Client: Which surface does this antibody Fv cover on its target, the bacterial large ribosomal subunit protein bL33?

Target sequence: MAVSPREKIMLQSTGKTKAGKPTGTFYTTYKNKRNTTDKLNIKKFDPRAWNSETSKCGMHVLFKEKKIPK

Starting design: VH: EVQLVQSGAEVKKPGSSVKVSCKASGGSFRGSQFSWVRQAPGQGLEWMGAILVIYDATNYAQKFQGRVTITADESTSTAYMELSSLRSEDTAVYYCARELLMESTGDYWGQGTLVTVSS VL: NFMLTQPHSVSESPGKTVTISCTRSSGSIGDTSVQWYQQRPGSAPTTVIYEDSERPSGVPDRFSGSIDSSSNSASLTISGLKTEDEADYYCQSKDFSMGVDVFGGGTKLTVL

The predicted pose of the binder on its target:
């Protein structure tokens, strides 16, 4: 059986709360692994992220790939 | 008004499974994270895992990885936690907790569900 | 994972002020938001502090939360202590490296 090209990864929000702290929003997903140095960075909705322009929680922010521990 | 109502107490035999429900009212169900936290008799709170509803994304404590499944059903506004291969050590009160991610209100807790595992 | 360490018990007289500590073992306490939960005997937990220092509606302002970066700890302070405050108190924060929540071991508050 060929090794699966998909790797399970964690995507972590770069969003900040109103207090300027990380929101902690993350989720796990899969990516097609072609190069172990290529990290996925995608813009997605973080419902916790403070949007100073609207004065409301919720905005699209960059999510960065992180390794799933162990 | 935000309310979380959990399913009733259960008595289970070792080796079986239990599925606890958490019916949510109020707030945005999709804009929520549901966590499951248990408390064995006389012990502290133990986080089991959570689901971020908008992405159907789960994360579990390492201790429960492989035995716990957390799901959410948007059509019924209900979160679920299923724990398999039950042992007597799994006897605990199981709580759901809800964070309304787009509101600054703090977490809301269900009333708890006692699960007793005995032969 | 990191651990959150709380004293096992604290006690104080009605009308006085008590502080419950929550010390993070590794990484910075300031990296994530800290929550505090109150659990009276036989009852479900309820939130008394979220996002380090915010109070939910209905929680009296005699409950306050703070962060001390130098000791890598969070604190719950209850002033004007009342007998109804007698409960177990838990701190909680997230471990971003593992994507999990971490609870402190809990503190039993006795009001003498």
């Amino acid at each position: 059986m060929a090794v699966s090209p998909r790797e399970k990864i964690m995507l972590q929000s770069t969003g900040k709360t109103k207090a300027g702290k990380p929101t902690g929003t993350f989720y796990t997903t899969y990516k097609n692994k072609r190069n172990t140095t290529d990290k996925l960075n995608i813009k997605k909705f973080d419902p916790r992220a403070w949007n100073s322009e609207t004065s409301k929680c919720g905005m699209h922010v960059l999510f960065k790939e992180k390794k799933i521990p162990k | 008004e935000v309310q979380l109502v959990q399913s009733g107490a259960e008595v289970k035999k070792p080796g079986s499974s239990v599925k606890v429900s958490c019916k949510a009212s109020g707030g945005s169900f999709r804009g929520s994270q549901f966590s499951w936290v248990r408390q064995a008799p006389g012990q502290g709170l133990e986080w089991m895992g959570a689901i971020l509803v908008i992405y159907d994304a789960t994360n579990y404590a390492q201790k429960f990885q492989g035995r716990v499944t957390i799901t959410a059903d948007e059509s019924t506004s209900t979160a679920y936690m299923e724990l398999s291969s039950l042992r007597s050590e799994d006897t605990a009160v199981y709580y759901c907790a809800r964070e309304l991610l787009m509101e600054s209100t703090g977490d809301y807790w269900g009333q708890g569900t006692l699960v007793t595992v005995s032969s | 994972n990191f651990m959150l360490t709380q004293p096992h018990s604290v006690s104080e007289s009605p009308g006085k002020t008590v502080t419950i500590s929550c010390t993070r073992s590794s990484g910075s306490i300031g990296d994530t938001s800290v929550q505090w939960y109150q659990q009276r005997p036989g009852s479900a937990p309820t939130t008394v502090i979220y996002e380090d220092s915010e109070r939910p509606s209905g929680v009296p302002d005699r409950f306050s939360g703070s962060i001390d970066s130098s000791s890598n700890s969070a604190s719950l302070t209850i002033s004007g202590l009342k007998t109804e405050d007698e409960a177990d108190y838990y701190c909680q924060s997230k471990d971003f490296s593992m994507g999990v929540d971490v609870f402190g071991g809990g503190t039993k508050l006795t009001v003498l």

Consultant: It covers strands bearing Phe26, Tyr27 and Phe45, along with loops carrying Lys21, Pro47, Arg48 and Pro69. Structures and outcomes alike come from computer predictions of the interface, with nothing measured in a lab. I mark binder residues HC for heavy chain or LC for light chain, and unmarked residues are the target's. Numbering is sequential along each chain.

Client: How does the first trial fare, with HC M102Y, LC S33Y and LC F96H?

Consultant: It comes out behind in the prediction, compared with the parent sequence, meaning the best design so far. There, HC Met102 rests against Phe45, Pro47 and Cys57, LC Phe96 meets Gln12 and Gly24, and LC Ser33 grazes Lys21. The variant cannot be placed reliably, so its contacts are unknown.

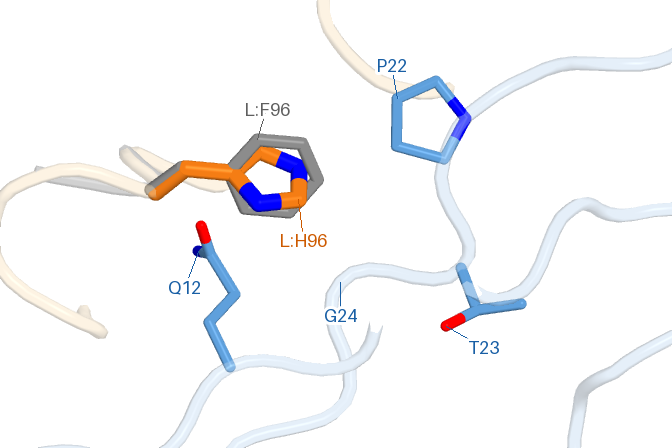
LC F96H is overlaid on the parent pose near Gln12, Pro22 and Gly24, with the old side chain gray, the new one orange and target residues blue. These views use one predicted model apiece and draw its polar contacts as dashes; some don't hold up in repeat predictions, and the text doesn't count them.

Client: What about LC I29E with LC F96Y?

Consultant: The pair comes out behind in the prediction. LC Ile29 has no lasting target contact, so a charge there might disturb its own loop, while tyrosine adds a hydroxyl to the ring beside Gln12. With the variant's placement uncertain, neither explanation is established.

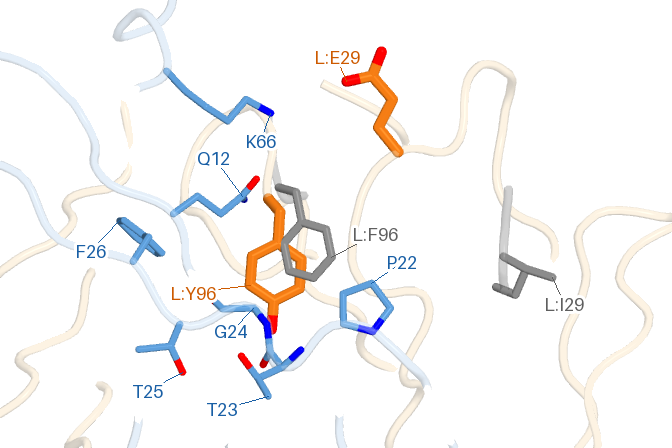
LC F96Y and LC I29E are overlaid on the parent pose, with Gln12, Gly24, Phe26 and Lys66.

Client: And HC T58F with LC M98N?

Consultant: In the prediction, this comes out behind. HC Thr58 only brushes Thr28, while LC Met98 lies against Pro69. A shorter, polar asparagine may suit that proline ring poorly, but there is no dependable structure to show it.

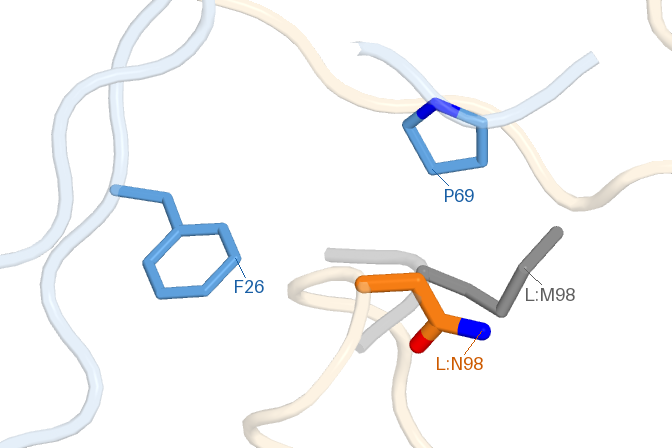
LC M98N is shown with Phe26 and Pro69.

Client: How do HC Y55H, LC S33Y and LC K94V do?

Consultant: They come out behind in the prediction, with no settled binding position. HC Tyr55 normally contacts Tyr27 and Lys44 and hydrogen-bonds to the Phe45 backbone. Removing the positive charge of LC Lys94 near Arg48 could help in principle, but the companion changes obscure its effect.

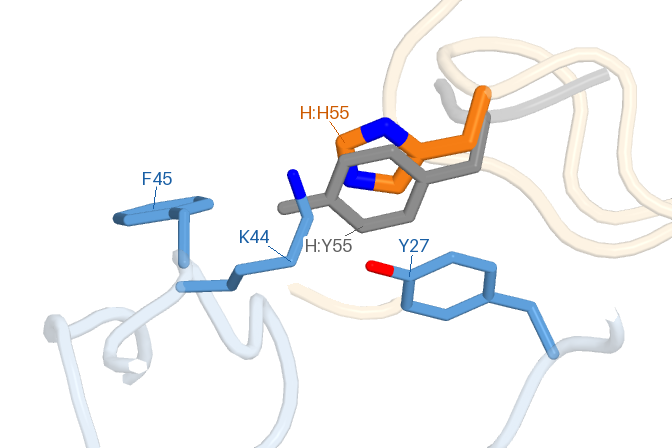
HC Y55H is overlaid on the parent pose beside Tyr27, Lys44 and Phe45.

Client: What happens with LC D31F, LC D52Y and LC M98Y?

Consultant: This trial comes out behind in the prediction. LC Asp31 skims Pro22, LC Met98 meets Pro69, and LC Asp52 forms a salt bridge with Lys21. Tyrosine cannot keep that charge pairing, a plausible cost, although where the new rings sit is unresolved.

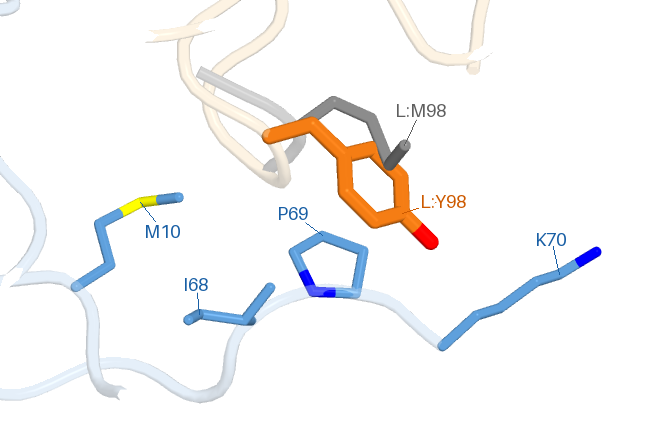
LC M98Y is overlaid on the parent pose near Met10, Pro69 and Lys70.

Client: And HC M102I with LC S33D?

Consultant: These come out behind in the prediction. Branched isoleucine may fit against Phe45 and Pro47 less easily than flexible methionine. The aspartate could attract nearby Lys21, but the modelled complex is too uncertain to support either idea.

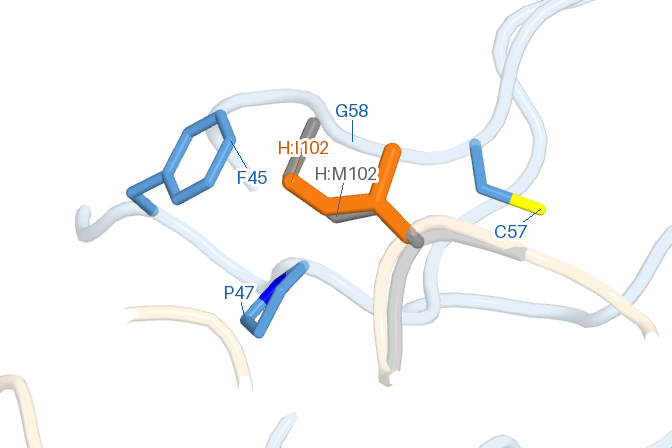
HC M102I is overlaid on the parent pose beside Phe45, Pro47 and Cys57.

Client: What of HC Y55M, HC N59W and HC M102L?

Consultant: Together they come out behind in the prediction. All replace contacting residues: HC Tyr55 at Tyr27 and Lys44, HC Asn59 at Phe26, and HC Met102 at Phe45. No trustworthy arrangement emerges, and the cost cannot be divided among them.

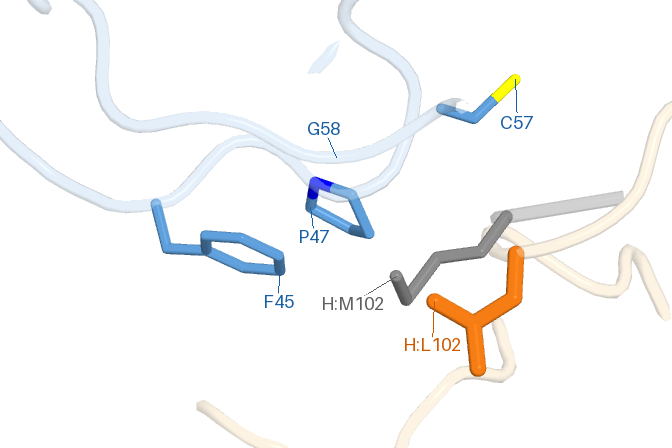
HC M102L is overlaid on the parent pose beside Phe45, Pro47 and Cys57.

Client: Where do HC A57I, LC T32V and LC G99F land?

Consultant: They come out behind in the prediction. HC Ala57 sits against Tyr27, LC Thr32 grazes Lys21, and LC Gly99 just reaches Met10 and Phe26. Added bulk might crowd the interface, though the new contacts cannot be read with confidence.

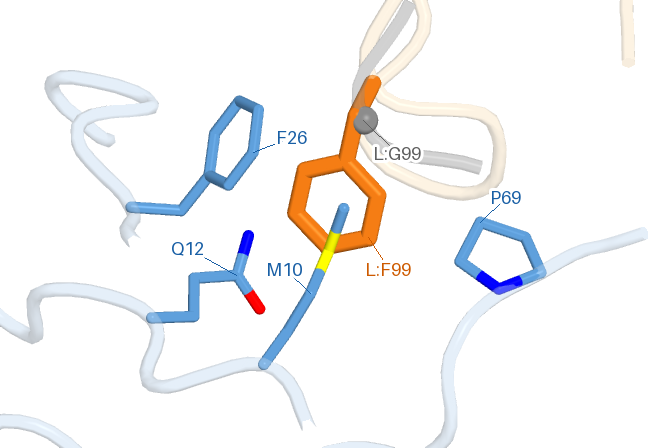
LC G99F is shown with Met10, Phe26 and Pro69.

Client: What about LC G30D with LC F96Y?

Consultant: That comes out about level in the prediction, so the starting design remains the parent sequence. LC Asp30 brushes Lys21, as the glycine does. LC Tyr96 keeps the Gln12 and Gly24 contacts, reaches Pro22, and hydrogen-bonds to the Gly24 backbone and, through its own backbone, to Gln12. These additions bring no evident gain. Tyrosine does seem tolerated, which casts suspicion on LC I29E in the earlier pairing.

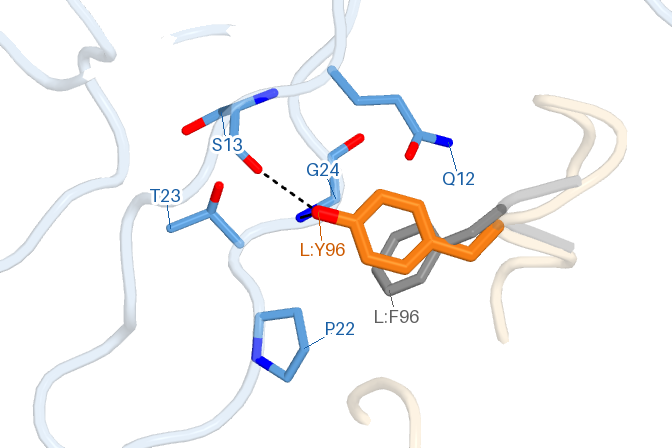
LC F96Y is shown with Gln12, Pro22 and Gly24.

Client: And HC M102W, LC G30Y and LC D52W?

Consultant: In the prediction, the set comes out behind, and its position on the target is unclear. It gives up the salt bridge to Lys21, adds a ring near that lysine, and puts bulky tryptophan in place of the methionine at Phase45's side. Any of these could contribute.

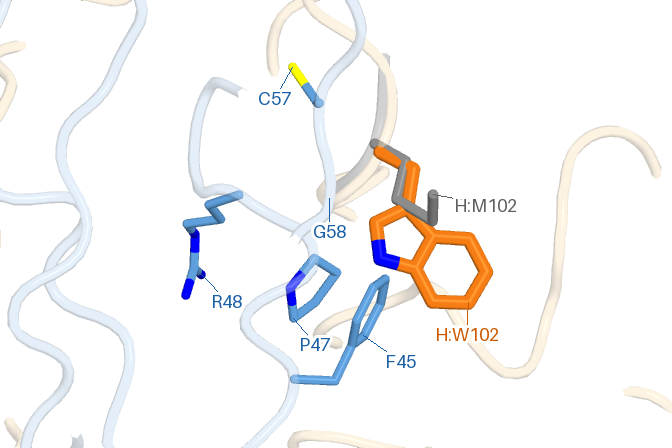
HC M102W is overlaid on the parent pose near Phe45, Pro47, Arg48 and Cys57.

Client: How about LC F96E with LC G99N?

Consultant: This pair comes out behind in the prediction. A charge replaces the ring against Gln12 and Gly24, and a polar amide replaces the glycine near Met10 and Phe26. Burying such groups can be costly, but without a reliable structure that remains an inference.

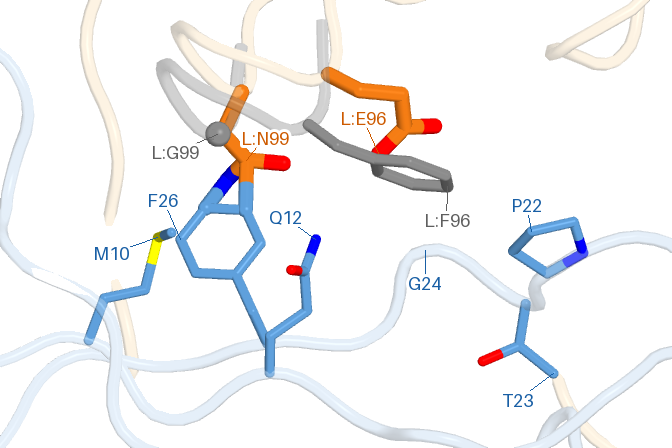
LC F96E and LC G99N are shown with Met10, Gln12, Gly24 and Phe26.

Client: What do HC L52M and LC F96L give?

Consultant: They come out ahead in the prediction, and both enter the parent sequence. Where HC Leu52 only skims Thr25 and Phe26, methionine settles against Thr25. LC Leu96 trades the ring's packing at Gln12 and Gly24 for contact with Pro22, and its backbone hydrogen-bonds to Gln12. Both side chains stay nonpolar, suggesting a better match of shape, though either could be responsible.

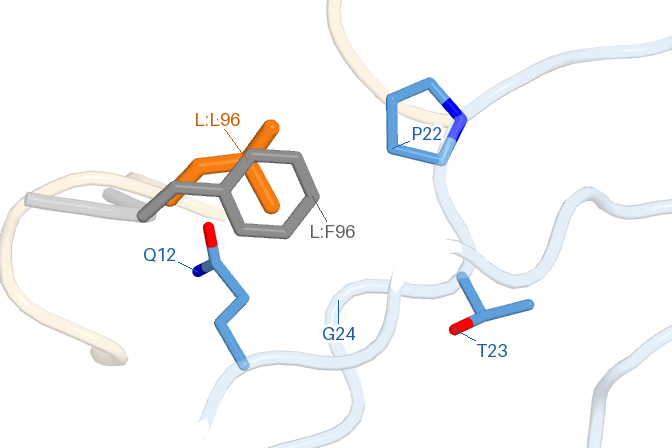
LC F96L is shown with Gln12, Pro22 and Gly24.

Client: What about HC E99Q, HC S104L and LC G99L?

Consultant: This trial comes out ahead in the prediction, and all three changes carry forward. HC Gln99 hydrogen-bonds to Arg48 in place of the glutamate's salt bridge. HC Leu104 reaches Cys57, whereas serine has no stable contact. LC Leu99 nestles against Met10, Phe26 and Pro69, where glycine merely grazes Phe26. Elsewhere, HC Ala57 gains contact with Phe26, and LC Leu96 loses its bond to Gln12. Added nonpolar burial may explain the gain, but no change is isolated.

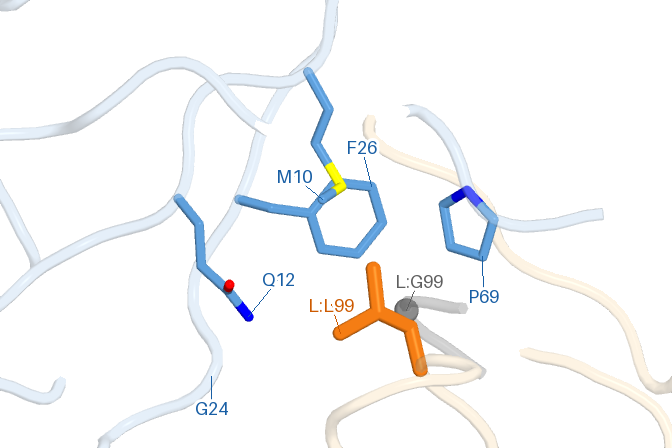
LC G99L is shown with Met10, Phe26 and Pro69.

Client: And LC M98Y with LC L99A?

Consultant: That comes out far behind in the prediction, so neither is kept. LC Tyr98 leans on Pro69, which the methionine now only brushes, but LC Ala99 retains just Phe26, losing Met10 and Pro69. HC Ala57 also loses Phe26, while LC Leu96 regains its Gln12 bond. The likeliest reading is that alanine leaves a nonpolar patch underfilled, though the tyrosine may share the blame.

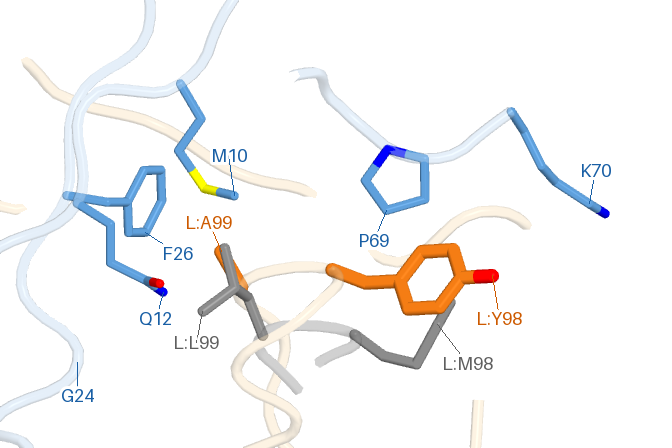
LC L99A and LC M98Y are shown with Met10, Phe26, Pro69 and Lys70.

Client: How does HC G31Y fare?

Consultant: It comes out ahead in the prediction and is kept. The glycine makes no consistent contact, whereas tyrosine lies against Phe45 and Pro47. As a lone change it earns the credit, probably because its ring covers more of that nonpolar surface.

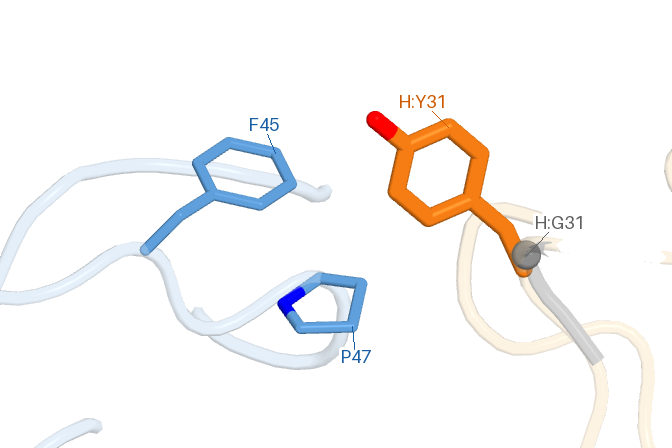
HC G31Y is shown with Phe45 and Pro47.

Client: Which design ranks best overall?

Consultant: The one carrying HC G31Y, HC L52M, HC E99Q, HC S104L, LC F96L and LC G99L. It comes out far ahead of the start in the prediction, with moderate confidence in its modelled interface.

Its sequence is: VH: EVQLVQSGAEVKKPGSSVKVSCKASGGSFRYSQFSWVRQAPGQGLEWMGAIMVIYDATNYAQKFQGRVTITADESTSTAYMELSSLRSEDTAVYYCARQLLMELTGDYWGQGTLVTVSS VL: NFMLTQPHSVSESPGKTVTISCTRSSGSIGDTSVQWYQQRPGSAPTTVIYEDSERPSGVPDRFSGSIDSSSNSASLTISGLKTEDEADYYCQSKDLSMLVDVFGGGTKLTVL

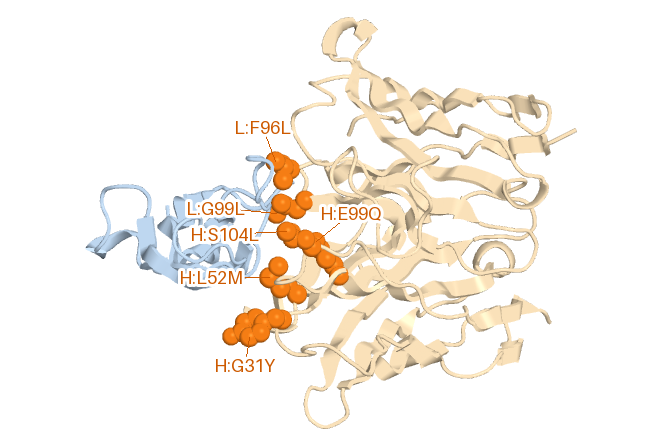
The whole final complex shows the target pale blue, the binder pale orange and side chains that differ from the start as orange spheres.

Client: So what does this target want from a binder?

Consultant: The predictions favor covering two nonpolar patches. Around Phe45, Pro47 and Cys57, that means aromatic HC Tyr31, the only change supported on its own, alongside HC Leu101, HC Met102 and HC Leu104. At Met10, Phe26 and Pro69, they favor a medium aliphatic side chain, LC Leu99, with HC Ala57 and HC Asn59 also meeting Phe26. Nearby, nonpolar HC Met52 and LC Leu96 cover Thr25 and Pro22.

The favored design also supplies polar partners: HC Gln33 and HC Gln99 for Arg48, acidic LC Asp52 and the LC Thr32 backbone for Lys21, and HC Tyr55 for the Phe45 backbone. Whether LC Lys94 is a liability beside Arg48 remains open.

The predictions lean against replacing HC Met102, HC Tyr55, LC Asp52 or LC Met98, against histidine or glutamate at LC position 96, and against alanine, asparagine or phenylalanine at LC position 99. Each of those cautions rests on combined changes, so each is tentative.